The target is the LPS-assembly lipoprotein LptE from Ferrovum.

Target sequence: MRSLARLLALFPSPWKTFFFILFPLTLCACGFHLRGLPEAQFHTLYLDGKMGEVADQELKQQVLHQTHITLVNQSDKADVVLTLSPIQNTQQILTLNAEGTVSQYTLYARLSYRASDNLGNELIPPSTLTVTRLYNYNVIQILGKPAEQQLLTHDMQIDLVHQLLHRVLALHPALGTAAH

Starting binder sequence: SLEEQIRQAKQELDALNREIFQALDEYLRLRNSPDYKRYAARIRQLEQQLRQMSREFQQKYQEYKALLQQ

This is the structural model for those sequences.
Amino acid sequence: MRSLARLLALFPSPWKTFFFILFPLTLCACGFHLRGLPEAQFHTLYLDGKMGEVADQELKQQVLHQTHITLVNQSDKADVVLTLSPIQNTQQILTLNAEGTVSQYTLYARLSYRASDNLGNELIPPSTLTVTRLYNYNVIQILGKPAEQQLLTHDMQIDLVHQLLHRVLALHPALGTAAH
Amino acid sequence: SLEEQIRQAKQELDALNREIFQALDEYLRLRNSPDYKRYAARIRQLEQQLRQMSREFQQKYQEYKALLQQ
Repeated sequence: MRSLARLLALFPSPWKTFFFILFPLTLCACGFHLRGLPEAQFHTLYLDGKMGEVADQELKQQVLHQTHITLVNQSDKADVVLTLSPIQNTQQILTLNAEGTVSQYTLYARLSYRASDNLGNELIPPSTLTVTRLYNYNVIQILGKPAEQQLLTHDMQIDLVHQLLHRVLALHPALGTAAH
Repeated sequence: SLEEQIRQAKQELDALNREIFQALDEYLRLRNSPDYKRYAARIRQLEQQLRQMSREFQQKYQEYKALLQQ
């Protein structure tokens, strides 16, 4: 047994060598710009309105640590003005079991937002982002209502902020011309 | 500083969130298994862990919100 394994190691097949080279190339492709966050095409961002304390802090930290954008406190100093509304969290029954009892439900977190340049030219029309999570009814039974609401909505708000930032970073506020 | 306290509190909250979801995923996987009765002791252990971590998350979440309001 052990002697055969050593002989196989002495004569590596071309397929093993090809896989060893190809595997690292695949990992490099995971950092490809086609999948990731775009680099910002602007430098300054003004936040008009609030999503909620936790979501606002999440957005601030993602901007500060994952981008080169500067948050400004005056809209006339911003390349992009992002207008935000409070996040709406809702719950809907998705499925019932054969006895007619709830077995799964859907959680929604919705954000209404828009974006403009500092002259009021529209960059993103009034739009809605929605994050959805499927949960088994047992989640409520195990966590209890207060913890369920805080835990699940916290996770969804992080995701919602990430998706929002992805869309905002794709903006191209042109000098004298508005994109879209 | 306040910014450092906020960052540390967020890190702790995010880590606990991940632990809770990992435990919840294992709990649901075992409970929905055809062999779930074989895992009864582990399932009970996970229920206790989830309840304890949920109380801790609730407390840390309120502390985090309080820091944000300063």

All structures and binding effects described here were predicted by computation, and none were measured.

## Arg7 to tyrosine

Consider R7Y, which improved predicted binding. The starting binder could not be placed on the target with confidence, whereas this variant settled with Tyr7, on its first helix, against the target's His65. An aromatic ring offers histidine a flat surface and is less floppy than arginine, which may explain the gain. The variant became the template for further mutations.

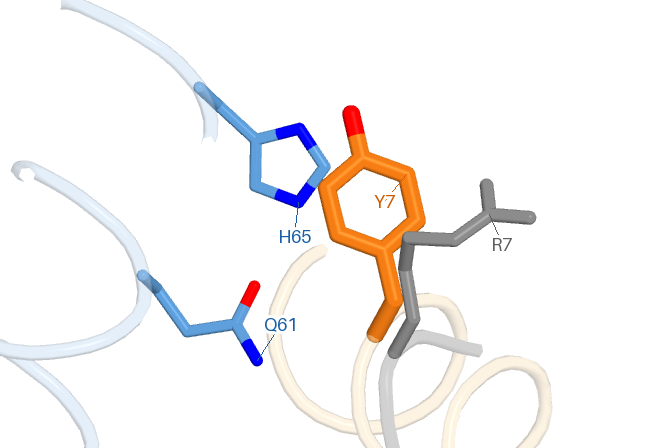
R7Y near the target's Gln61 and His65, with the old side chain in gray, the new one in orange and target residues in blue. These views use one predicted model apiece and draw its polar contacts as dashes; the discussion ignores those that don't recur across predictions.

## Phe57 to tyrosine

Set against the template, F57Y came out far behind in predicted binding. Phe57, on the binder's second helix, had rested against the target's Gln150, Leu151 and His154. Tyrosine adds only a hydroxyl, yet the variant had no reliable placement. Perhaps the polar group could not be accommodated in these surroundings. The template kept Phe57.

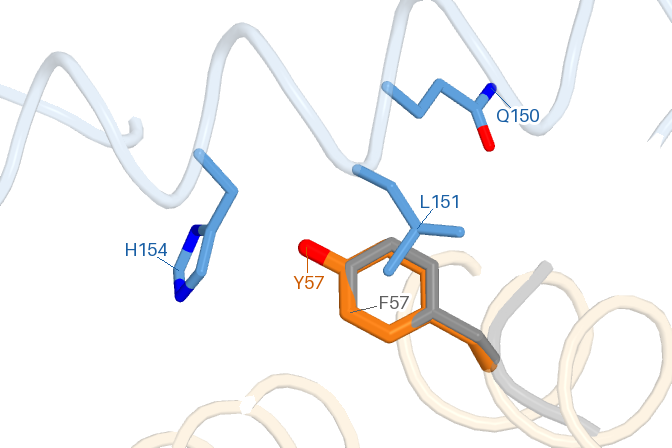
F57Y laid onto the template's pose, with the target's Gln150, Leu151 and His154.

## Lys10 to tyrosine

With K10Y, predicted binding went down. Lys10, on the binder's first helix, had lain along the target's Glu58 and Gln61 and formed a salt bridge with Glu58. Tyrosine cannot supply that positive charge, a likely reason why the modelled arrangement became uncertain. Lys10 stayed.

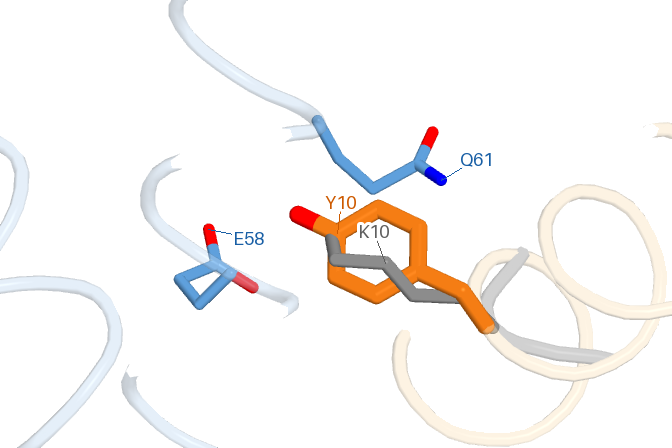
K10Y overlaid on the template's pose, with the target's Glu58 and Gln61.

## Asp14 to glutamate

Engineering D14E into the binder gave the target a much looser predicted partner. The binder's Asp14 had hydrogen-bonded to the target's His154 while sitting near the like-charged Glu58. Glutamate reaches one carbon further, which could have spoiled the bond or increased the repulsion. No dependable pose emerged to settle the question, and Asp14 was retained.

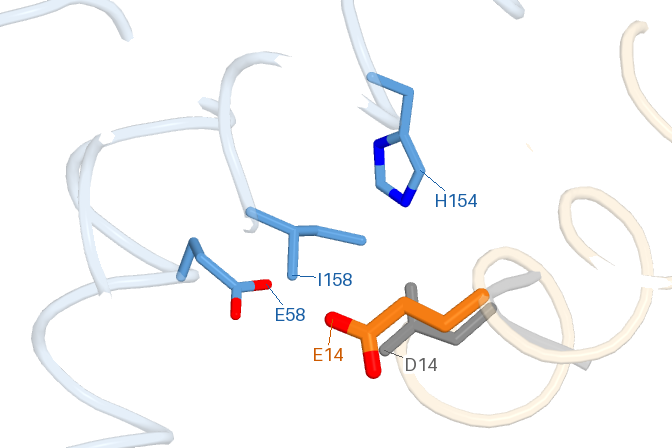
D14E superimposed on the template's pose, with the target's Glu58, His154 and Ile158.

## Leu50 to asparagine

The L50N variant showed poorer predicted binding and was set aside. Both the old and new side chains, on the binder's second helix, leaned on the target's Ile142. The contact survived, but its quality probably fell: a polar amide gives up favorable interactions with water when pressed against isoleucine, whereas leucine benefits from being buried.

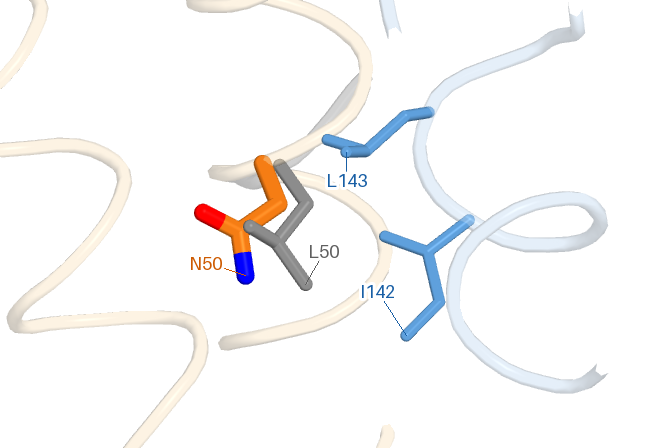
L50N beside the target's Ile142 and Leu143.

## Asn17 to serine, Phe57 to tyrosine

The binder bearing N17S and F57Y was predicted to stick far better than the template. Its Asn17 had contacted the target's Leu151 and His154 and hydrogen-bonded to the Leu151 backbone, while the smaller Ser17 only grazed Leu151. The binder's Tyr57 kept phenylalanine's packing with Gln150 and Leu151, though not with His154, and its Phe21 left the target's Tyr135.

F57Y alone had done badly, so its effect depended on position 17. Both positions faced the same target patch, and serine may have made room for the hydroxyl. N17S was never tried alone. Both mutations entered the template.

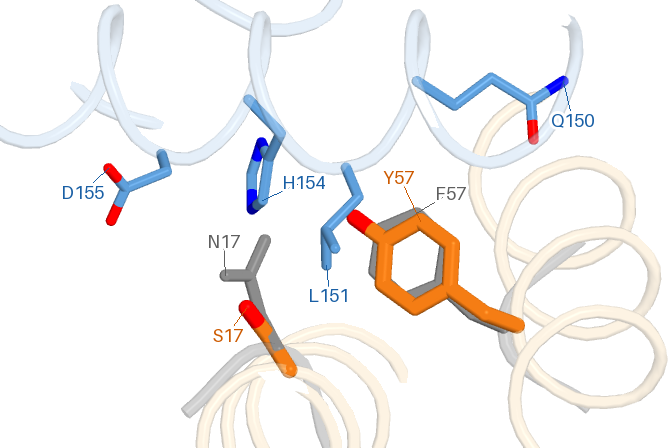
N17S and F57Y with the target's Gln150, Leu151, His154 and Asp155.

## Arg51 to glutamate

Next consider R51E, which weakened predicted binding. Arginine and glutamate alike merely brushed the target's Ile142, but the binder's Glu47 lost its contact with that residue. The new negative charge sat one helical turn from Glu47, so it may have replaced a helpful attraction within the binder with a repulsion. Arg51 remained.

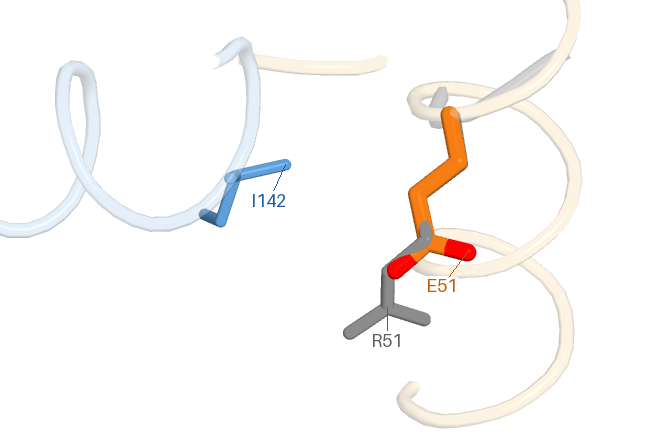
R51E next to the target's Ile142.

## Tyr7 to arginine, Leu28 to histidine

Y7R with L28H, compared with the template, was at a large disadvantage in predicted binding. The binder's restored Arg7 only skimmed the target's Gln61 and His65, giving up tyrosine's firmer contact with His65. Further along the first helix, His28 settled against the target's Asn136, where leucine had lightly touched Asn136, Asn138 and Val139.

The binder's Leu13 gained contact with the target's His154, while its Glu47 lost Ile142. Undoing the earlier gain at position 7 plausibly hurt, but the share due to L28H was unknown. Neither mutation was kept.

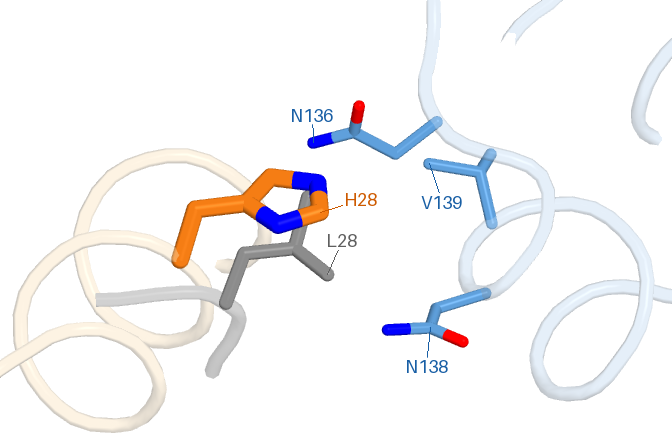
L28H with the target's Asn136, Asn138 and Val139.

## Tyr27 to phenylalanine, Arg51 to valine

Predicted binding fell sharply with Y27F and R51V. Both binder positions had been at the fringe of the target's Ile142. Phe27 made fuller contact with it, but Val51 had no lasting target contact, and the binder's Glu47 again lost Ile142.

The binder's Glu3 gained a salt bridge to the target's Lys60, its Leu13 met His154, and the hydrogen bond to His154 passed from its Asp14 to Tyr57. Removing Arg51, or introducing a valine poorly suited to helices, might have outweighed these gains, though Y27F could also have contributed. Both were discarded.

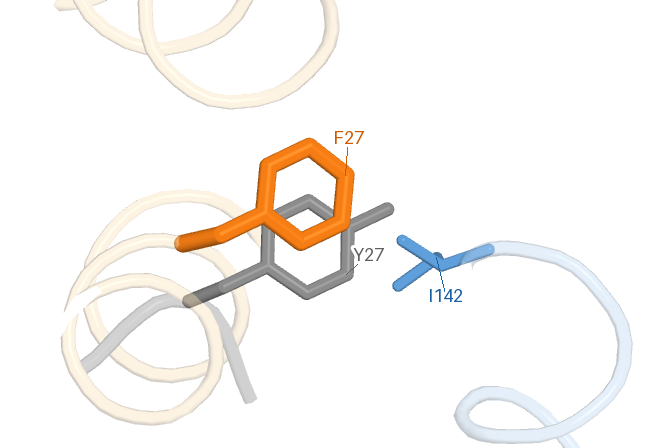
Y27F beside the target's Ile142.

## Leu13 to valine, Gln58 to tryptophan

Building in L13V and Q58W left the binder an essentially unchanged partner in the prediction. Its Val13, like leucine, made only glancing contact with the target's His154. On the second helix, Trp58 covered the target's Pro146 as well as the Ala147 that glutamine had reached.

The binder's Lys10, Phe21 and Leu28 picked up the target's Gln57, Tyr135 and Val139, respectively, while its Ile6, Leu68 and Gln69 let go of Gln57, Val54 and Glu53. Gains and losses may have cancelled, and the template stayed as it was.

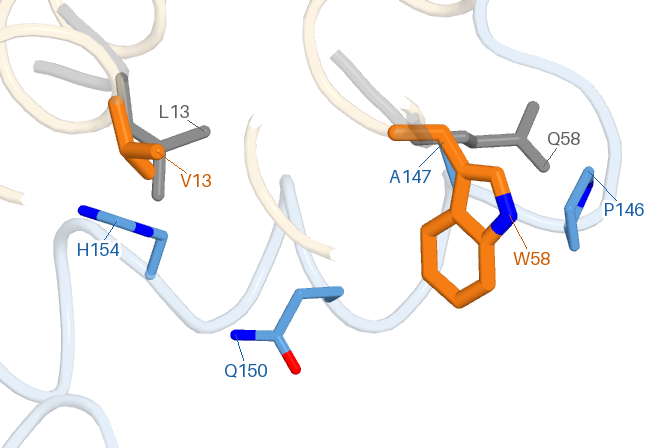
L13V and Q58W with the target's Pro146, Ala147, Gln150 and His154.

## Glu47 to aspartate, Tyr64 to methionine

The variant with E47D and Y64M showed much poorer predicted binding and was dropped. On the binder's second helix, Glu47 had lain against the target's Ile142 and Tyr64 against Val54. Afterwards, the binder's position was uncertain. Aspartate has less reach and methionine lacks a broad ring, so either could have weakened the packing.

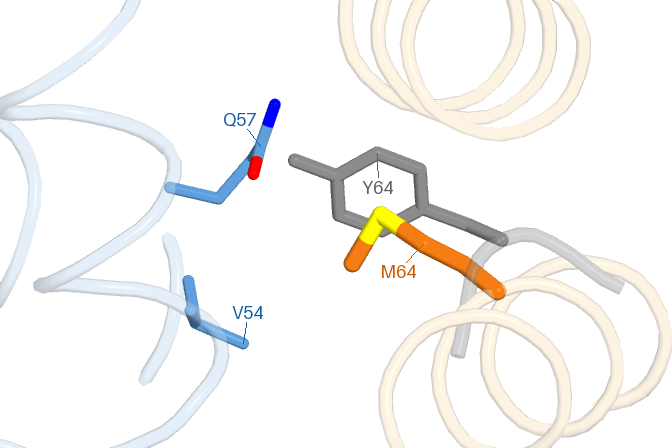
Y64M with the target's Val54 and Gln57.

## Tyr57 to arginine, Gln69 to asparagine

Carrying Y57R and Q69N, the binder was predicted to hold on far less well than the template. Its Arg57 still touched the target's Leu151 and traded packing with Gln150 for a hydrogen bond. Near the binder's end, the shorter Asn69 hardly reached the target's Glu53, losing glutamine's hydrogen bond.

The binder's Gln58 and Leu68 also parted from the target's Ala147 and Val54, respectively. Either the missing ring or the shortened amide could have been responsible, and neither mutation went forward.

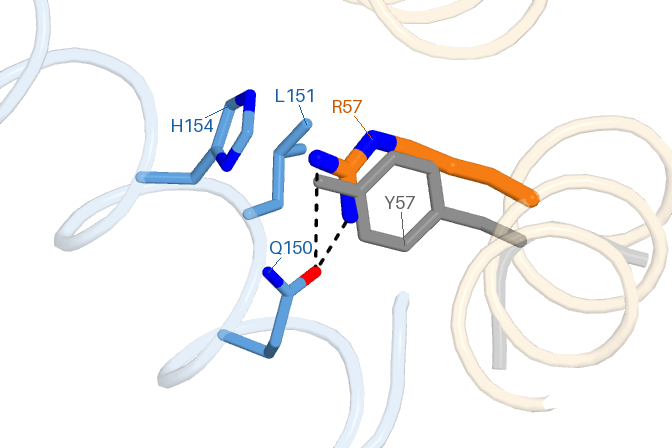
Y57R with the target's Gln150, Leu151 and His154.

## Phe21 to glutamine

Take F21Q, which greatly worsened predicted binding. Phe21, midway along the binder's first helix, had nestled against the target's Leu151, Leu152 and Asp155, all of which glutamine only grazed. A flexible polar side chain was probably a poor cover for the leucines.

The binder's Tyr7 gained the target's Gln61, but its Leu68 and Gln69 lost Val54 and Glu53. Phe21 was kept.

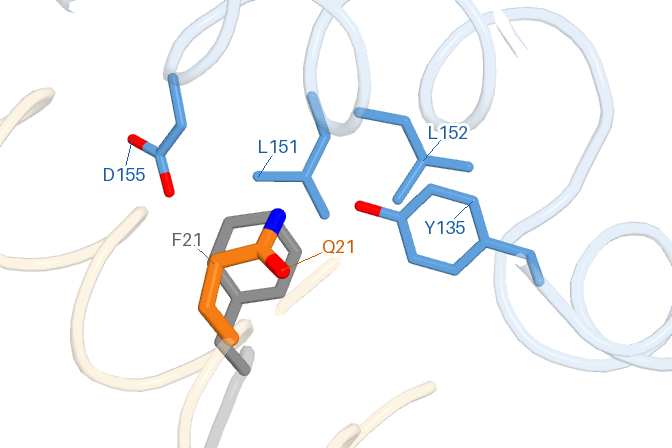
F21Q with the target's Tyr135, Leu151, Leu152 and Asp155.

## Ile20 to leucine

In I20L versus the template, the advantage in predicted binding went to the variant, which became the new template. Both side chains sat against the target's Leu151. The binder's Leu13 gained packing with the target's His154, and Tyr57 replaced Asp14 as that histidine's hydrogen-bond partner.

Those shifts had also appeared in the unfavorable Y27F and R51V variant, so they did not explain the gain by themselves. Leucine may have fitted better, and it generally favors helices more than isoleucine does.

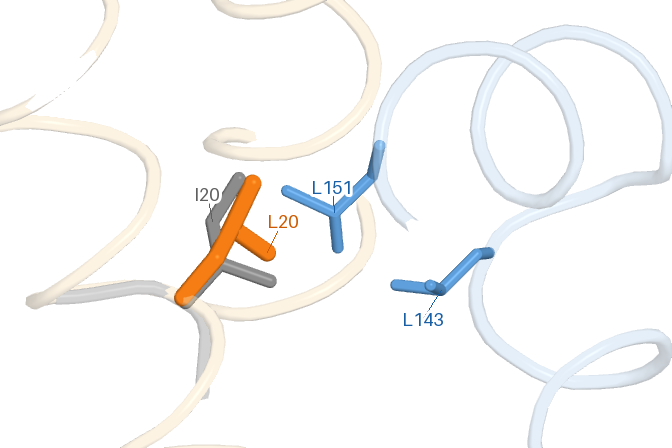
I20L with the target's Leu143 and Leu151.

## Phe21 to leucine

What F21L did to predicted binding was lower it. The binder's Leu21 held the target's Leu151 and Asp155 but missed Leu152. Its Tyr64 and Leu68 lost the target's Val54, and its Gln69 lost Glu53.

New hydrogen bonds, from the binder's Asp14 to the target's His154 and from Tyr57 to the Gln150 backbone, did not compensate, nor did its Leu50 reaching Leu143. Together with F21Q, this suggested that the site needed size as well as hydrophobicity. Phe21 stayed.

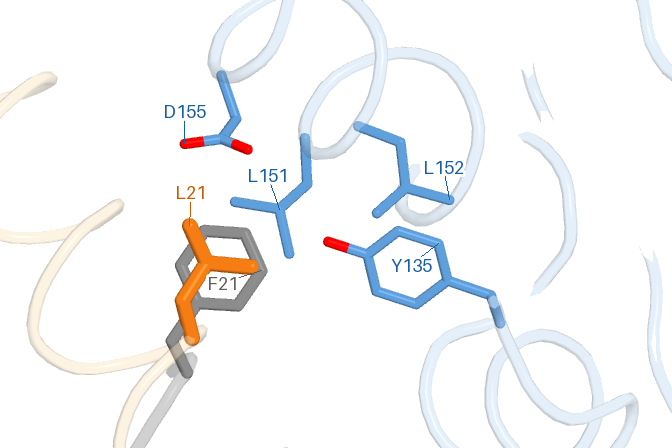
F21L with the target's Tyr135, Leu151, Leu152 and Asp155.

## Ser54 to alanine

With S54A engineered in, the target gained a tighter predicted partner. The binder's Ser54 had touched the target's Leu143 and hydrogen-bonded to its backbone. Alanine gave up the bond but kept the packing, and the binder's Leu50 now reached Leu143 too. A small nonpolar group that stabilizes helices was apparently worth more here than the hydrogen bond. S54A joined the template.

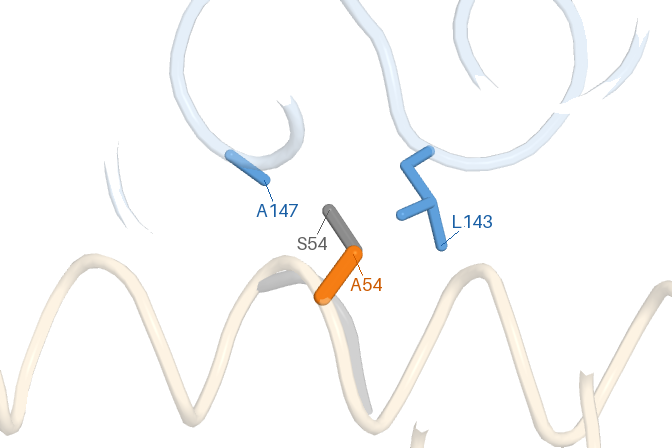
S54A with the target's Leu143 and Ala147.

## Leu68 to arginine

The L68R variant showed far weaker predicted binding. The binder's Leu68 had fitted against the target's Glu53, Val54 and Gln57. Arginine engaged only Glu53, although it added a salt bridge and a backbone hydrogen bond there.

The binder's Ile6, Phe21 and Leu50 lost the target's Gln57, Leu151 and Leu143, respectively, while its Tyr7, Lys10 and Asp14 gained interactions with Gln61, Gln57 and His154. The new polar contacts seemingly could not repay the lost hydrophobic packing, and Leu68 was retained.

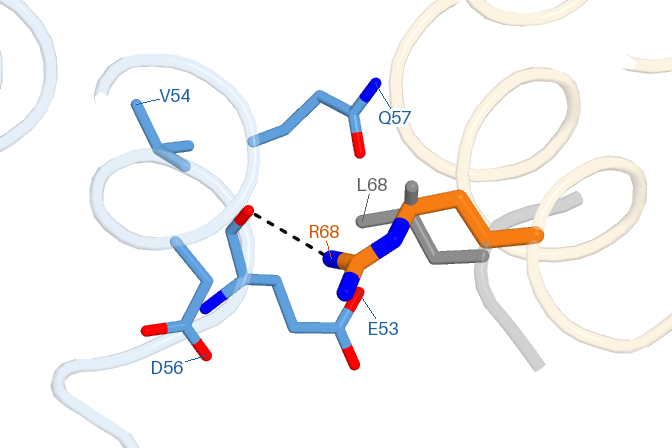
L68R with the target's Glu53, Val54, Asp56 and Gln57.

## What the predictions favor

The best design carried R7Y, N17S, I20L, S54A and F57Y. It had a confidently modelled interface and far better predicted binding than the start.

Final binder sequence: SLEEQIYQAKQELDALSRELFQALDEYLRLRNSPDYKRYAARIRQLEQQLRQMAREYQQKYQEYKALLQQ

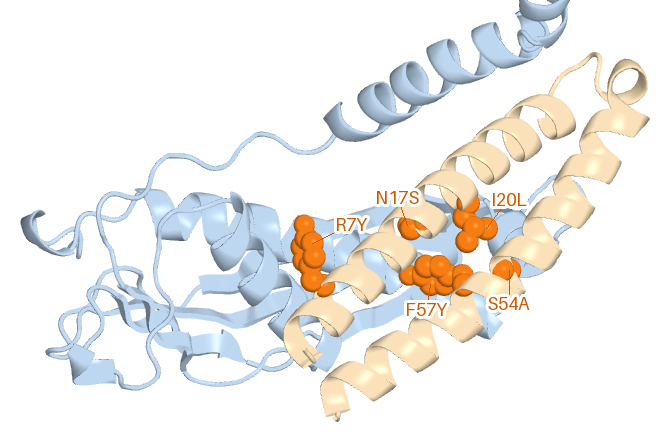
The final complex, with the target in pale blue, the binder in pale orange and side chains that differ from the start as orange spheres.

The predictions favor nonpolar cover for the target's hydrophobic patches. On the binder, that means Leu20 and the large Phe21 against the target's Leu151 and Leu152 region, Leu50 and a small Ala54 around Ile142 and Leu143, and Leu68 at Val54, which Tyr61 and Tyr64 also contact. Aromatic Tyr7 suits the target's His65, while Tyr57 suits Gln150, Leu151 and His154 when paired with the small Ser17.

Among the binder's charged residues, they favor Lys10 opposite the target's Glu58, aspartate over glutamate at 14, and keeping Arg51 despite its slight contact. The binder's Lys65 and Gln69 supply polar partners for the target's Glu53, though neither was tested alone.

They disfavor shrinking the binder's Phe21, introducing Tyr57 while Asn17 remains, and putting polar or charged side chains at 21, 50 or 68, even when the swap adds a salt bridge.